# Meeting a phage amidase along an exposed strand

How does a small protein grip a surface where open backbone, oily side chains and charged groups lie side by side? That is the problem at this site on an amidase from Caudoviricetes, and the candidate is a 68-residue minibinder. Every structure here is computed, and every effect rests on a model's assessment of the predicted interface, with nothing measured.

Target sequence: MSFVNLKWKKRDATDYIYIVKRDLKGVDIETLRNKCIRKGGLDTGYHYVIRANGDVEPDRPDYAYAGWCFAHEERSVSVLIDTAGTGKVTMASKKALKKILSKYPKAEVKEVEMSEEEEI

Starting binder: EKILLKISFYIEFKKYGRKRKMDVTLVEKNGKYFIIVEYDGLYVILESKSLKEVIKLYFDFLFFILNN

The predicted pose of the binder on its target:
């Protein structure tokens, strides 16, 4: 009898919060995840996706490593903010982000610029 | 518990200009074989009483990664 067990690697610490802002062009999180899987990933690589209306869509468990495209995966939380074509973070998204940041008040916030092609 | 093999390598996804590290450890414990894969922040733990079967499970996983 053969068995398969899957287990997320637990982060060593939360020293950084990485924020990526991108127009998601209305795609749902499953579609976003499938795009990342085709690039060799296992999920989106983000802990949280924040929509322009402020909705927060979790992907990786909060305790897990951040995606492999970020420095310090073992010490980071990663957040993707959907700008929905405006090029800006909405007030609703800022409010949602503040709740996440309040969970890790000592973490250094790092904003990262990347295109869809550069993303996992 | 006895570690029989431990290897690390990079898988290149040339279409996207990406390399991903895969760590693979083969362990024998209590008459069973385990392959523990570390990939993309996940532990994938494969287990069988048969060495041949656990190796087959690993290549099935690797094939899935390479063909997505």
């Amino acid at each position: 009898m053969s068995f398969v067990n899957l287990k997320w690697k637990k982060r060593d610490a939360t020293d950084y919060i990485y924020i990526v802002k991108r127009d998601l062009k209305g795609v749902d999180i499953e579609t976003l995840r499938n795009k990342c899987i085709r690039k060799g990933g296992l999920d989106t690589g983000y802990h949280y996706v924040i929509r322009a209306n402020g909705d927060v869509e979790p992907d990786r468990p909060d305790y897990a490593y951040a995606g492999w495209c970020f420095a310090h995966e073992e010490r980071s939380v990663s957040v993707l903010i959907d700008t929905a074509g405006t090029g800006k973070v909405t007030m609703a998204s800022k409010k949602a982000l503040k709740k996440i940041l309040s969970k890790y008040p000592k973490a250094e916030v790092k904003e990262v610029e990347m295109s869809e092609e550069e993303e996992i | 518990e006895k570690i029989l093999l431990k290897i690390s390598f990079y898988i290149e996804f040339k279409k996207y200009g990406r390399k991903r590290k895969m760590d693979v450890t083969l362990v024998e414990k209590n008459g069973k074989y385990f392959i523990i894969v570390e990939y993309d922040g996940l532990y994938v733990i494969l287990e069988s009483k048969s060495l041949k079967e656990v190796i087959k499970l690993y290549f099935d996983f690797l094939f899935f990664i390479l063909n997505n």

At the start, the binder's fourth strand forms backbone hydrogen bonds with target F3, N5 and K7, while its earlier strands lie over target K39 and G40. Each step alters the incumbent, the best design so far. Changes are always in the binder, and the target's residues are marked as such.

## Around the turn into the pairing strand

Is R18H+D40G predicted to be a stronger or weaker binder than the starting design? R18 hydrogen-bonds to the backbone of target E118 and E119. D40 forms a salt bridge with target R60 and bonds to the backbone of target L42.

Weaker. H18 merely rests against target I120, and G40 keeps only a backbone bond to target R60. Losing the salt bridge is a plausible cost, though either change could contribute.

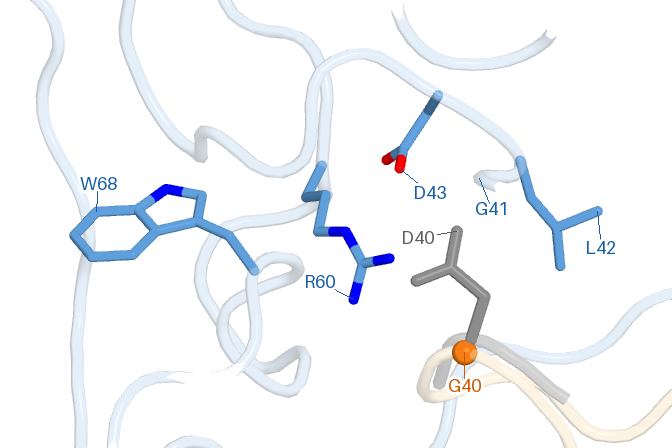
D40G beside target G41, L42, D43, R60 and W68, with the old side chain gray, the new one orange and the target's residues blue. Here and below, any dashes link polar atoms that lie close in one sampled model; the description keeps to bonds found in a majority of the models.

What does L46P+N68Q do to the modelled interaction? L46, in the pairing strand, lies against target V4, and N68, at the binder's tip, touches target I37.

It loosens it greatly. Q68 reaches target I37 and R38, but P46 has no lasting contact, and other packing along the strand fades. Proline is the likelier cause, since it lacks a backbone NH and fits poorly within a sheet.

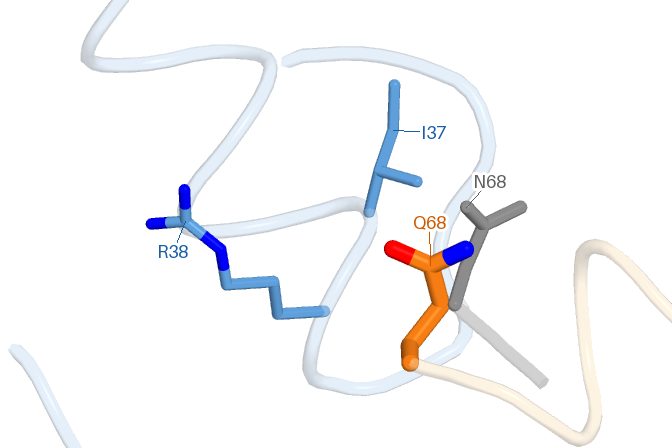
N68Q with target I37 and R38.

Is E38D+L42A+D60E expected to keep, gain or lose binding? E38 pairs its charge with target K9. Binder L42 sits among target L6, K7, W8 and L42, while D60, on the helix, has no regular partner.

It is likely to gain, and becomes the incumbent with all three changes. D38 keeps the salt bridge and also lies against target K9, A42 still meets target L6 and W8, and E60 grazes target M1. Binder F61 now reaches target L42. A smaller residue at 42 may let the surfaces settle together, but no change can be credited alone.

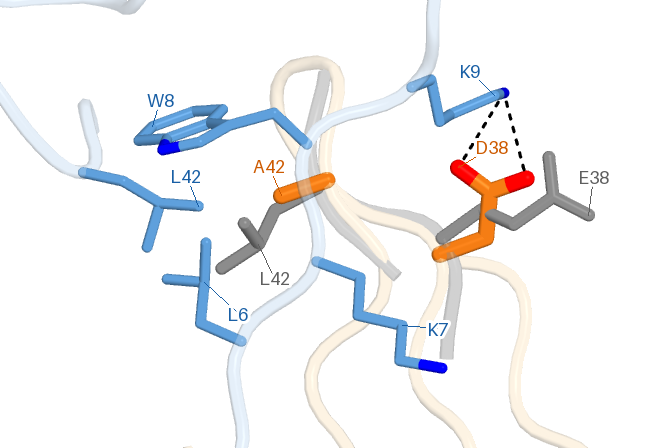
L42A and E38D with target L6, K7, W8, K9 and L42.

Does the model have Y16W+A42D+E47V binding more or less avidly than the new incumbent? Y16 leans on target K39, A42 on target L6 and W8, and E47 holds no consistent contact in this design.

Far less avidly. The model cannot place the binder reliably, so there are no contacts to interpret. Burying a carboxylate beside leucine and tryptophan is one possible reason.

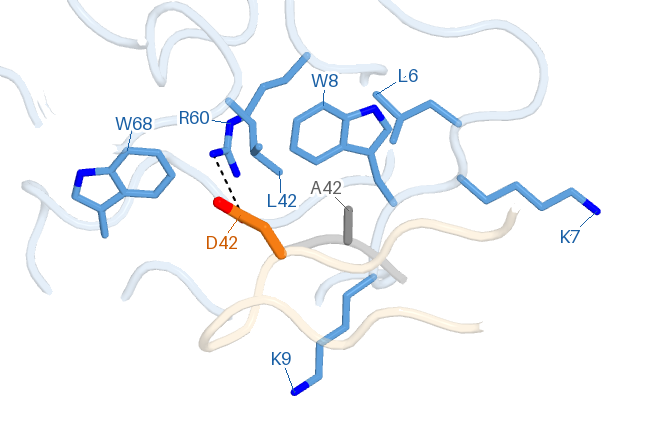
A42D with target L6, K7, W8, K9, L42, R60 and W68.

Is D40A+F61E a stronger or weaker binder in the prediction? D40 holds target R60 and the backbone of target L42, despite the like charge of target D43 nearby. F61, on the helix, touches target F3 and L42.

Much weaker. A40 only rests against target L42, and E61 has no stable contact. Polar anchoring and hydrophobic cover disappear together, and both losses may matter.

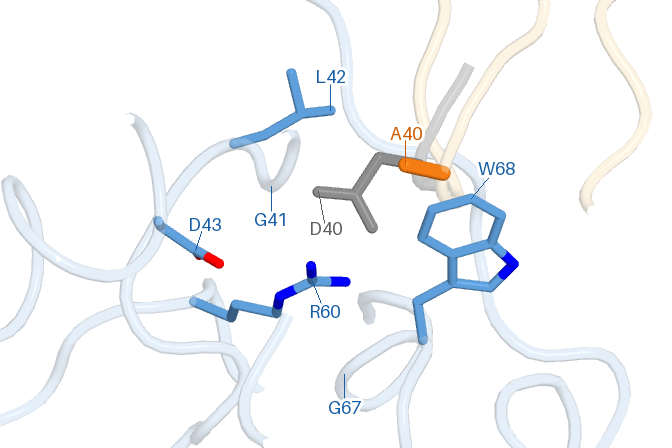
D40A with target G41, L42, D43, R60, G67 and W68.

How does R18N+A42Y+N68E affect the computed interaction? R18 bonds to the backbone of target E118, A42 faces target L6 and W8, and N68 bonds to the backbone of target R38.

It loosens it sharply. N18 moves to target W68, and E68 stays by target R38 without the hydrogen bond. Y42 adds contact with target L42 and hydrogen bonds to target W8 and D43. These do not rescue the design, perhaps because the ring crowds the site.

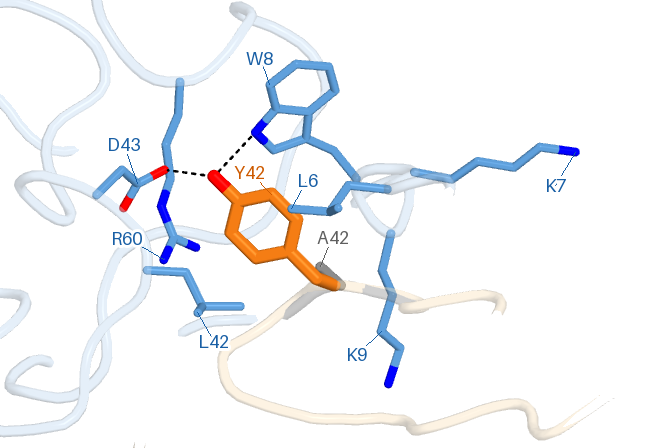
A42Y with target L6, K7, W8, K9, L42, D43 and R60.

## The strands over the target's glycine loop

Should R18E+Y39V keep, gain or lose predicted binding? R18 lies along target E118, while Y39 bonds to the backbone of target G40 and touches target L42.

It is likely to lose. E18 finds no partner, and V39 touches target L42 and W68 but cannot supply the hydrogen bond. The binder shifts, drawing F13 and Y16 off target K39. The missing tyrosine may be responsible, as may an acid placed near the target's acidic tail.

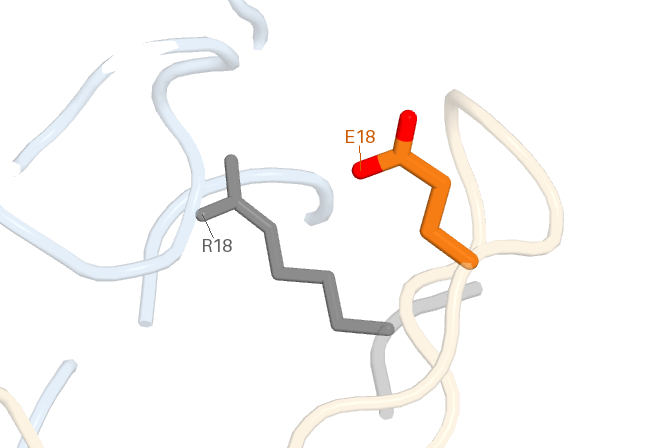
R18E, with the old binder overlaid on the new pose and no target residue near enough to draw.

Is R20Y+D38W+A42E expected to bind more or less avidly? R20 bonds to the backbone of target G40, D38 pairs with target K9, and A42 meets target L6 and W8.

Much less avidly, and no trustworthy arrangement emerges. Aromatic rings replace charged anchors while an acid enters a hydrophobic spot, so the cause cannot be singled out.

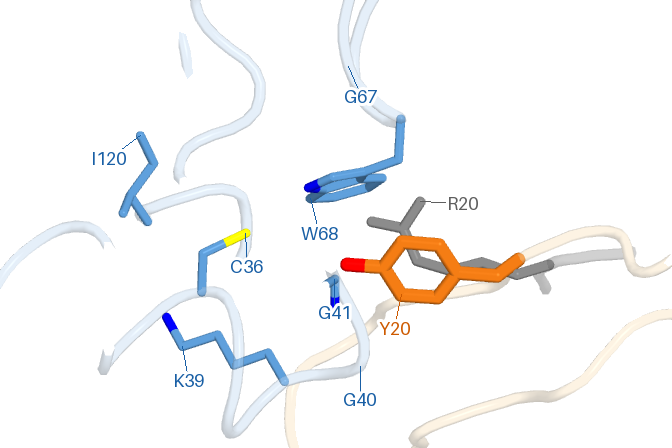
R20Y with target C36, K39, G40, G41, G67, W68 and I120.

## The hydrophobic patch and its rim

Does A42K+L46S+F61L come out stronger or weaker in the model? A42 touches target L6 and W8, L46 only brushes target F3, and F61 lies against target F3 and L42.

Far weaker. K42 extends to target L42, S46 skims target F3 and V4, and L61 loses hold of the target. A charge in oily surroundings and the missing ring are both reasonable suspects.

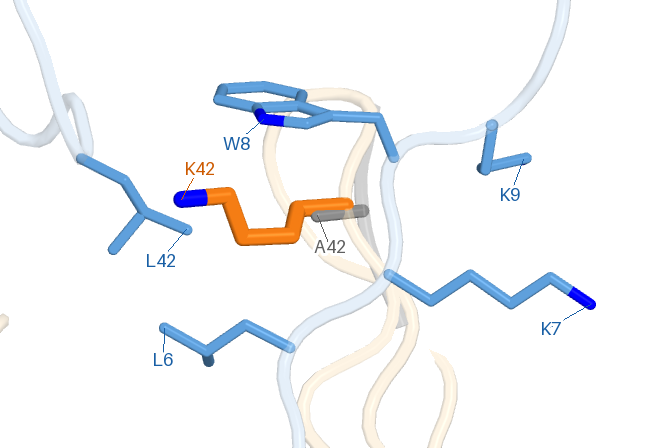
A42K with target L6, K7, W8, K9 and L42.

What is A42W alone predicted to do to the interaction? The alanine offers just a methyl group to target L6 and W8.

It loosens it greatly. W42 keeps those neighbors and adds target L42, while N68 slips off target R38. This isolated change suggests that position 42 has little room, and that bulk can add contact while spoiling the overall fit.

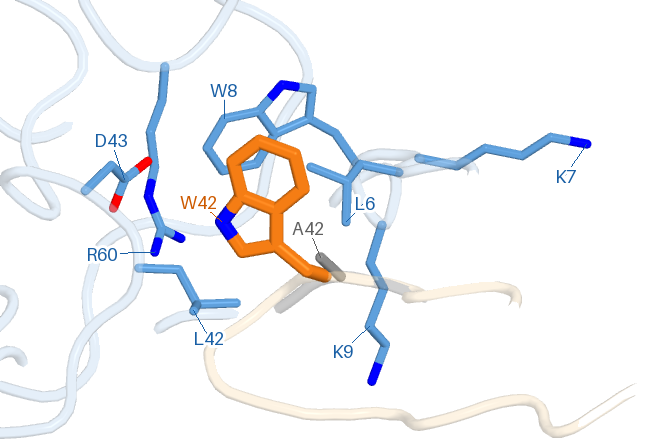
A42W with target L6, K7, W8, K9, L42, D43 and R60.

Is R18I expected to keep, gain or lose binding? R18, in the second strand, rests on target E118 and bonds to its backbone.

It is likely to gain, and R18I is carried into the incumbent. I18 gives up the hydrogen bond and settles against target K39. Isoleucine favors strands and can cover the hydrocarbon stretch of a lysine, which may outweigh a bond to an exposed tail. The polar replacements tried here make no such contact.

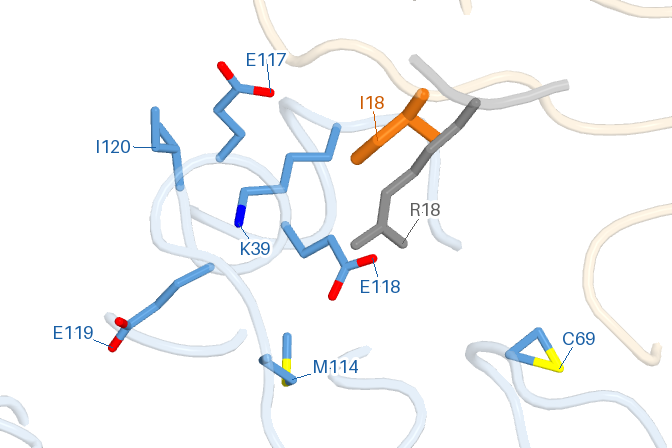
R18I with target K39, C69, M114, E117, E118, E119 and I120.

## The helix and the binder's tip

Is L57F+I65H modelled as more or less avid than the incumbent? Both positions lie on the helix, where L57 grazes target M1 and I65 grazes target G40 and L42.

Less avid. H65 meets target L42, but F57 has no persistent contact, and F61 and N68 lose target F3 and I37, respectively. The helix may sit less comfortably with these larger rings.

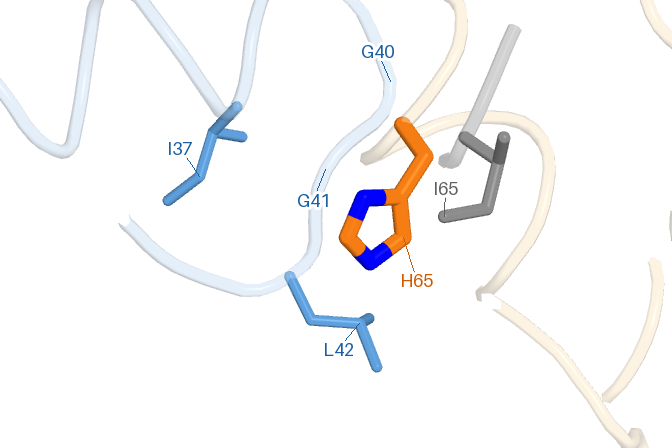
I65H with target I37, G40, G41 and L42.

Is F61L alone predicted to make a stronger or weaker binder? In this incumbent, F61 touches target M1 and F3.

Much weaker. L61 makes no lasting contact and the binder shifts, with F13 leaving target K39 and G40 for target W68 and I120. Leucine is hydrophobic too, so the reach and flat shape of phenylalanine probably help set the binder's position.

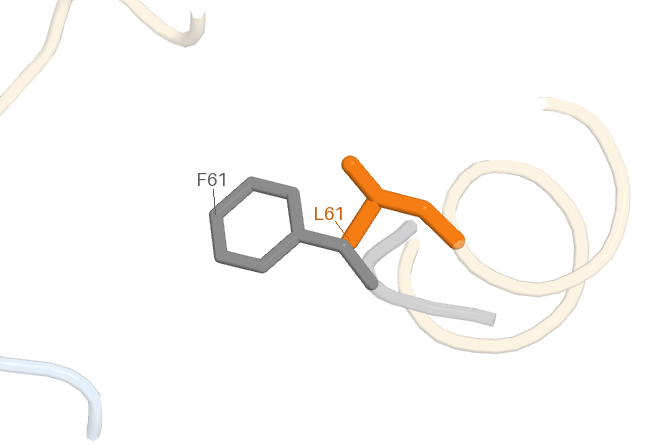
F61L, with the old binder superimposed on the new pose and no target residue close enough to show.

What does D38Q+A42P do to the computed interaction? D38 forms the salt bridge to target K9, and A42 begins the pairing strand beside target L6 and W8.

It loosens it severely, leaving the binder's placement uncertain. Glutamine removes the complementary charge and proline constrains the backbone near the strand pairing, so either could be responsible.

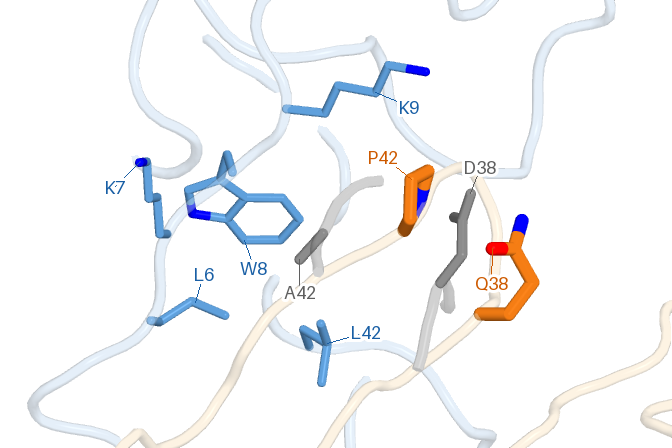
A42P and D38Q with target L6, K7, W8, K9 and L42.

Would A42I+F61H+F64L be expected to keep, gain or lose binding? A42 meets target L6 and W8. On the helix, F61 touches target M1 and F3, and F64 touches target M1.

It is likely to lose a great deal. I42 spreads to target L42 and R60, but H61 and L64 both disengage, and I18 leaves target K39. The result fits a need for little bulk at 42 and phenylalanine at 61, without separating them.

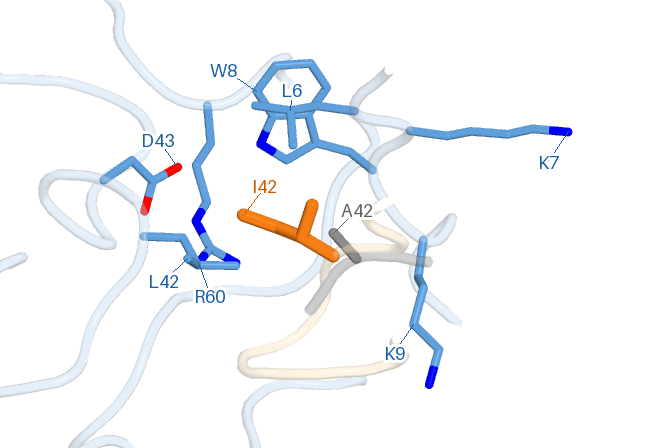
A42I with target L6, K7, W8, K9, L42, D43 and R60.

Does N68Q alone bind more or less avidly, according to the model? N68 lies against target I37 and R38.

About equally, so the incumbent stays. Q68 keeps the same partners, and the tip appears to tolerate a longer amide. This also points to proline as the main cost in the earlier L46P+N68Q step, although that began from a different design.

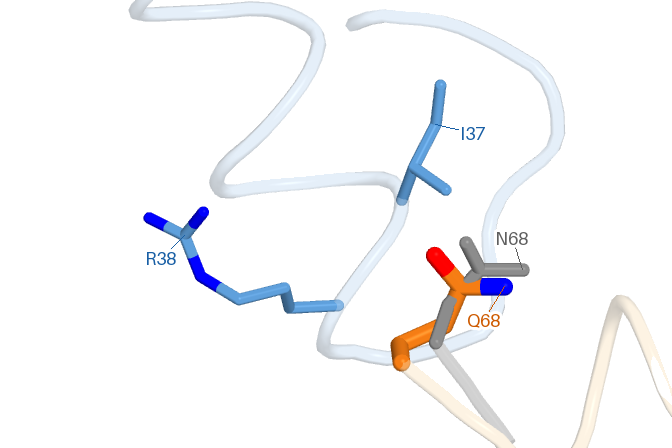
N68Q with target I37 and R38.

## The flanks of the sheet

Is V27I+L46M a stronger or weaker binder by prediction? Neither V27, in the second strand, nor L46, in the fourth, holds a consistent target contact in the incumbent.

Stronger, and both changes are kept. M46 lies against target V4, E47 pairs its backbone with target F3, and S48 bonds to target S2, although F61 loses target F3. Flexible methionine may help this end of the strand close up. I27 stays off the target, but an indirect contribution remains possible.

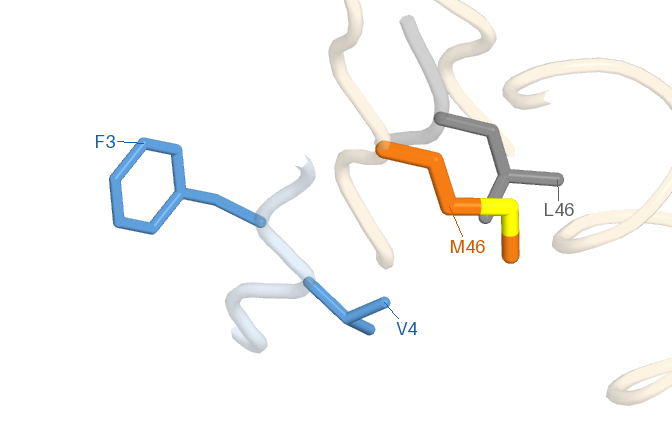
L46M with target F3 and V4.

How does R20N+E53D alter the modelled interaction? R20 bonds to the backbone of target K39 and G40 and lies against target G40 and W68. E53, on the helix, just brushes target S2.

It loosens it. N20 retains only the bond to target G40, I18 loses target K39, and D53 still skims target S2. The shorter reach at position 20 is the likelier explanation, though it is not tested alone.

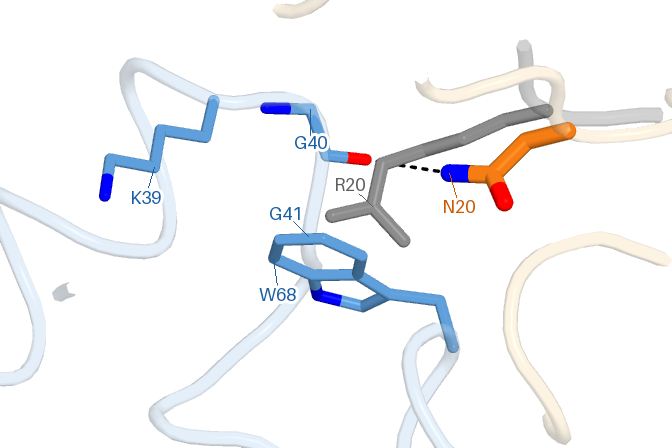
R20N with target K39, G40, G41 and W68.

## What this target wants

The best design is the incumbent reached with V27I+L46M, which differs from the start by R18I+V27I+E38D+L42A+L46M+D60E. It is predicted to bind far better than the starting design, and the model is confident of its interface.

Final binder: EKILLKISFYIEFKKYGIKRKMDVTLIEKNGKYFIIVDYDGAYVIMESKSLKEVIKLYFEFLFFILNN

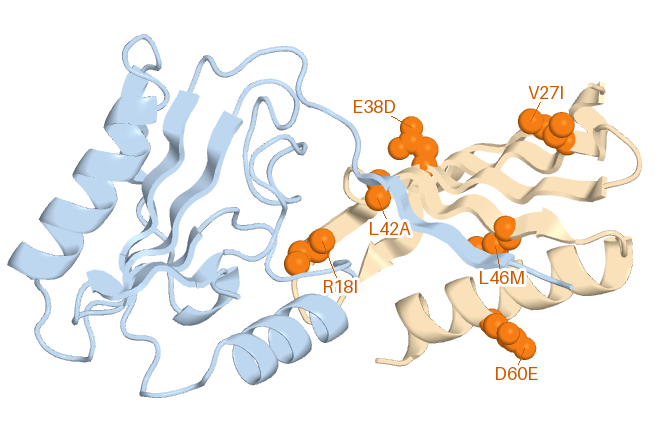
The whole final complex, with the target pale blue, the binder pale orange and the side chains that differ from the start as orange spheres.

The predictions favor an unbroken backbone pairing, from binder G41 through Y43, I45 and E47 to target K9, K7, N5 and F3. Along it they favor alanine at 42, facing target L6 and W8, and methionine at 46, facing target V4. On the helix they favor phenylalanine at 61, which touches target L42 in the final model.

Around that core, the favored designs keep acids at 38 and 40 for target K9 and R60, with Y39 and R20 bonding to the backbone around target G40. Support for these comes only from combined changes. Isoleucine at 18, against target K39, is favored in its own right, and position 68 accepts either asparagine or glutamine.

The predictions count against bulk or charge at 42, proline in the pairing strand, and removing the ring at 61 or the polar anchors. At this site, a side chain that touches more of the target does not necessarily improve the computed fit.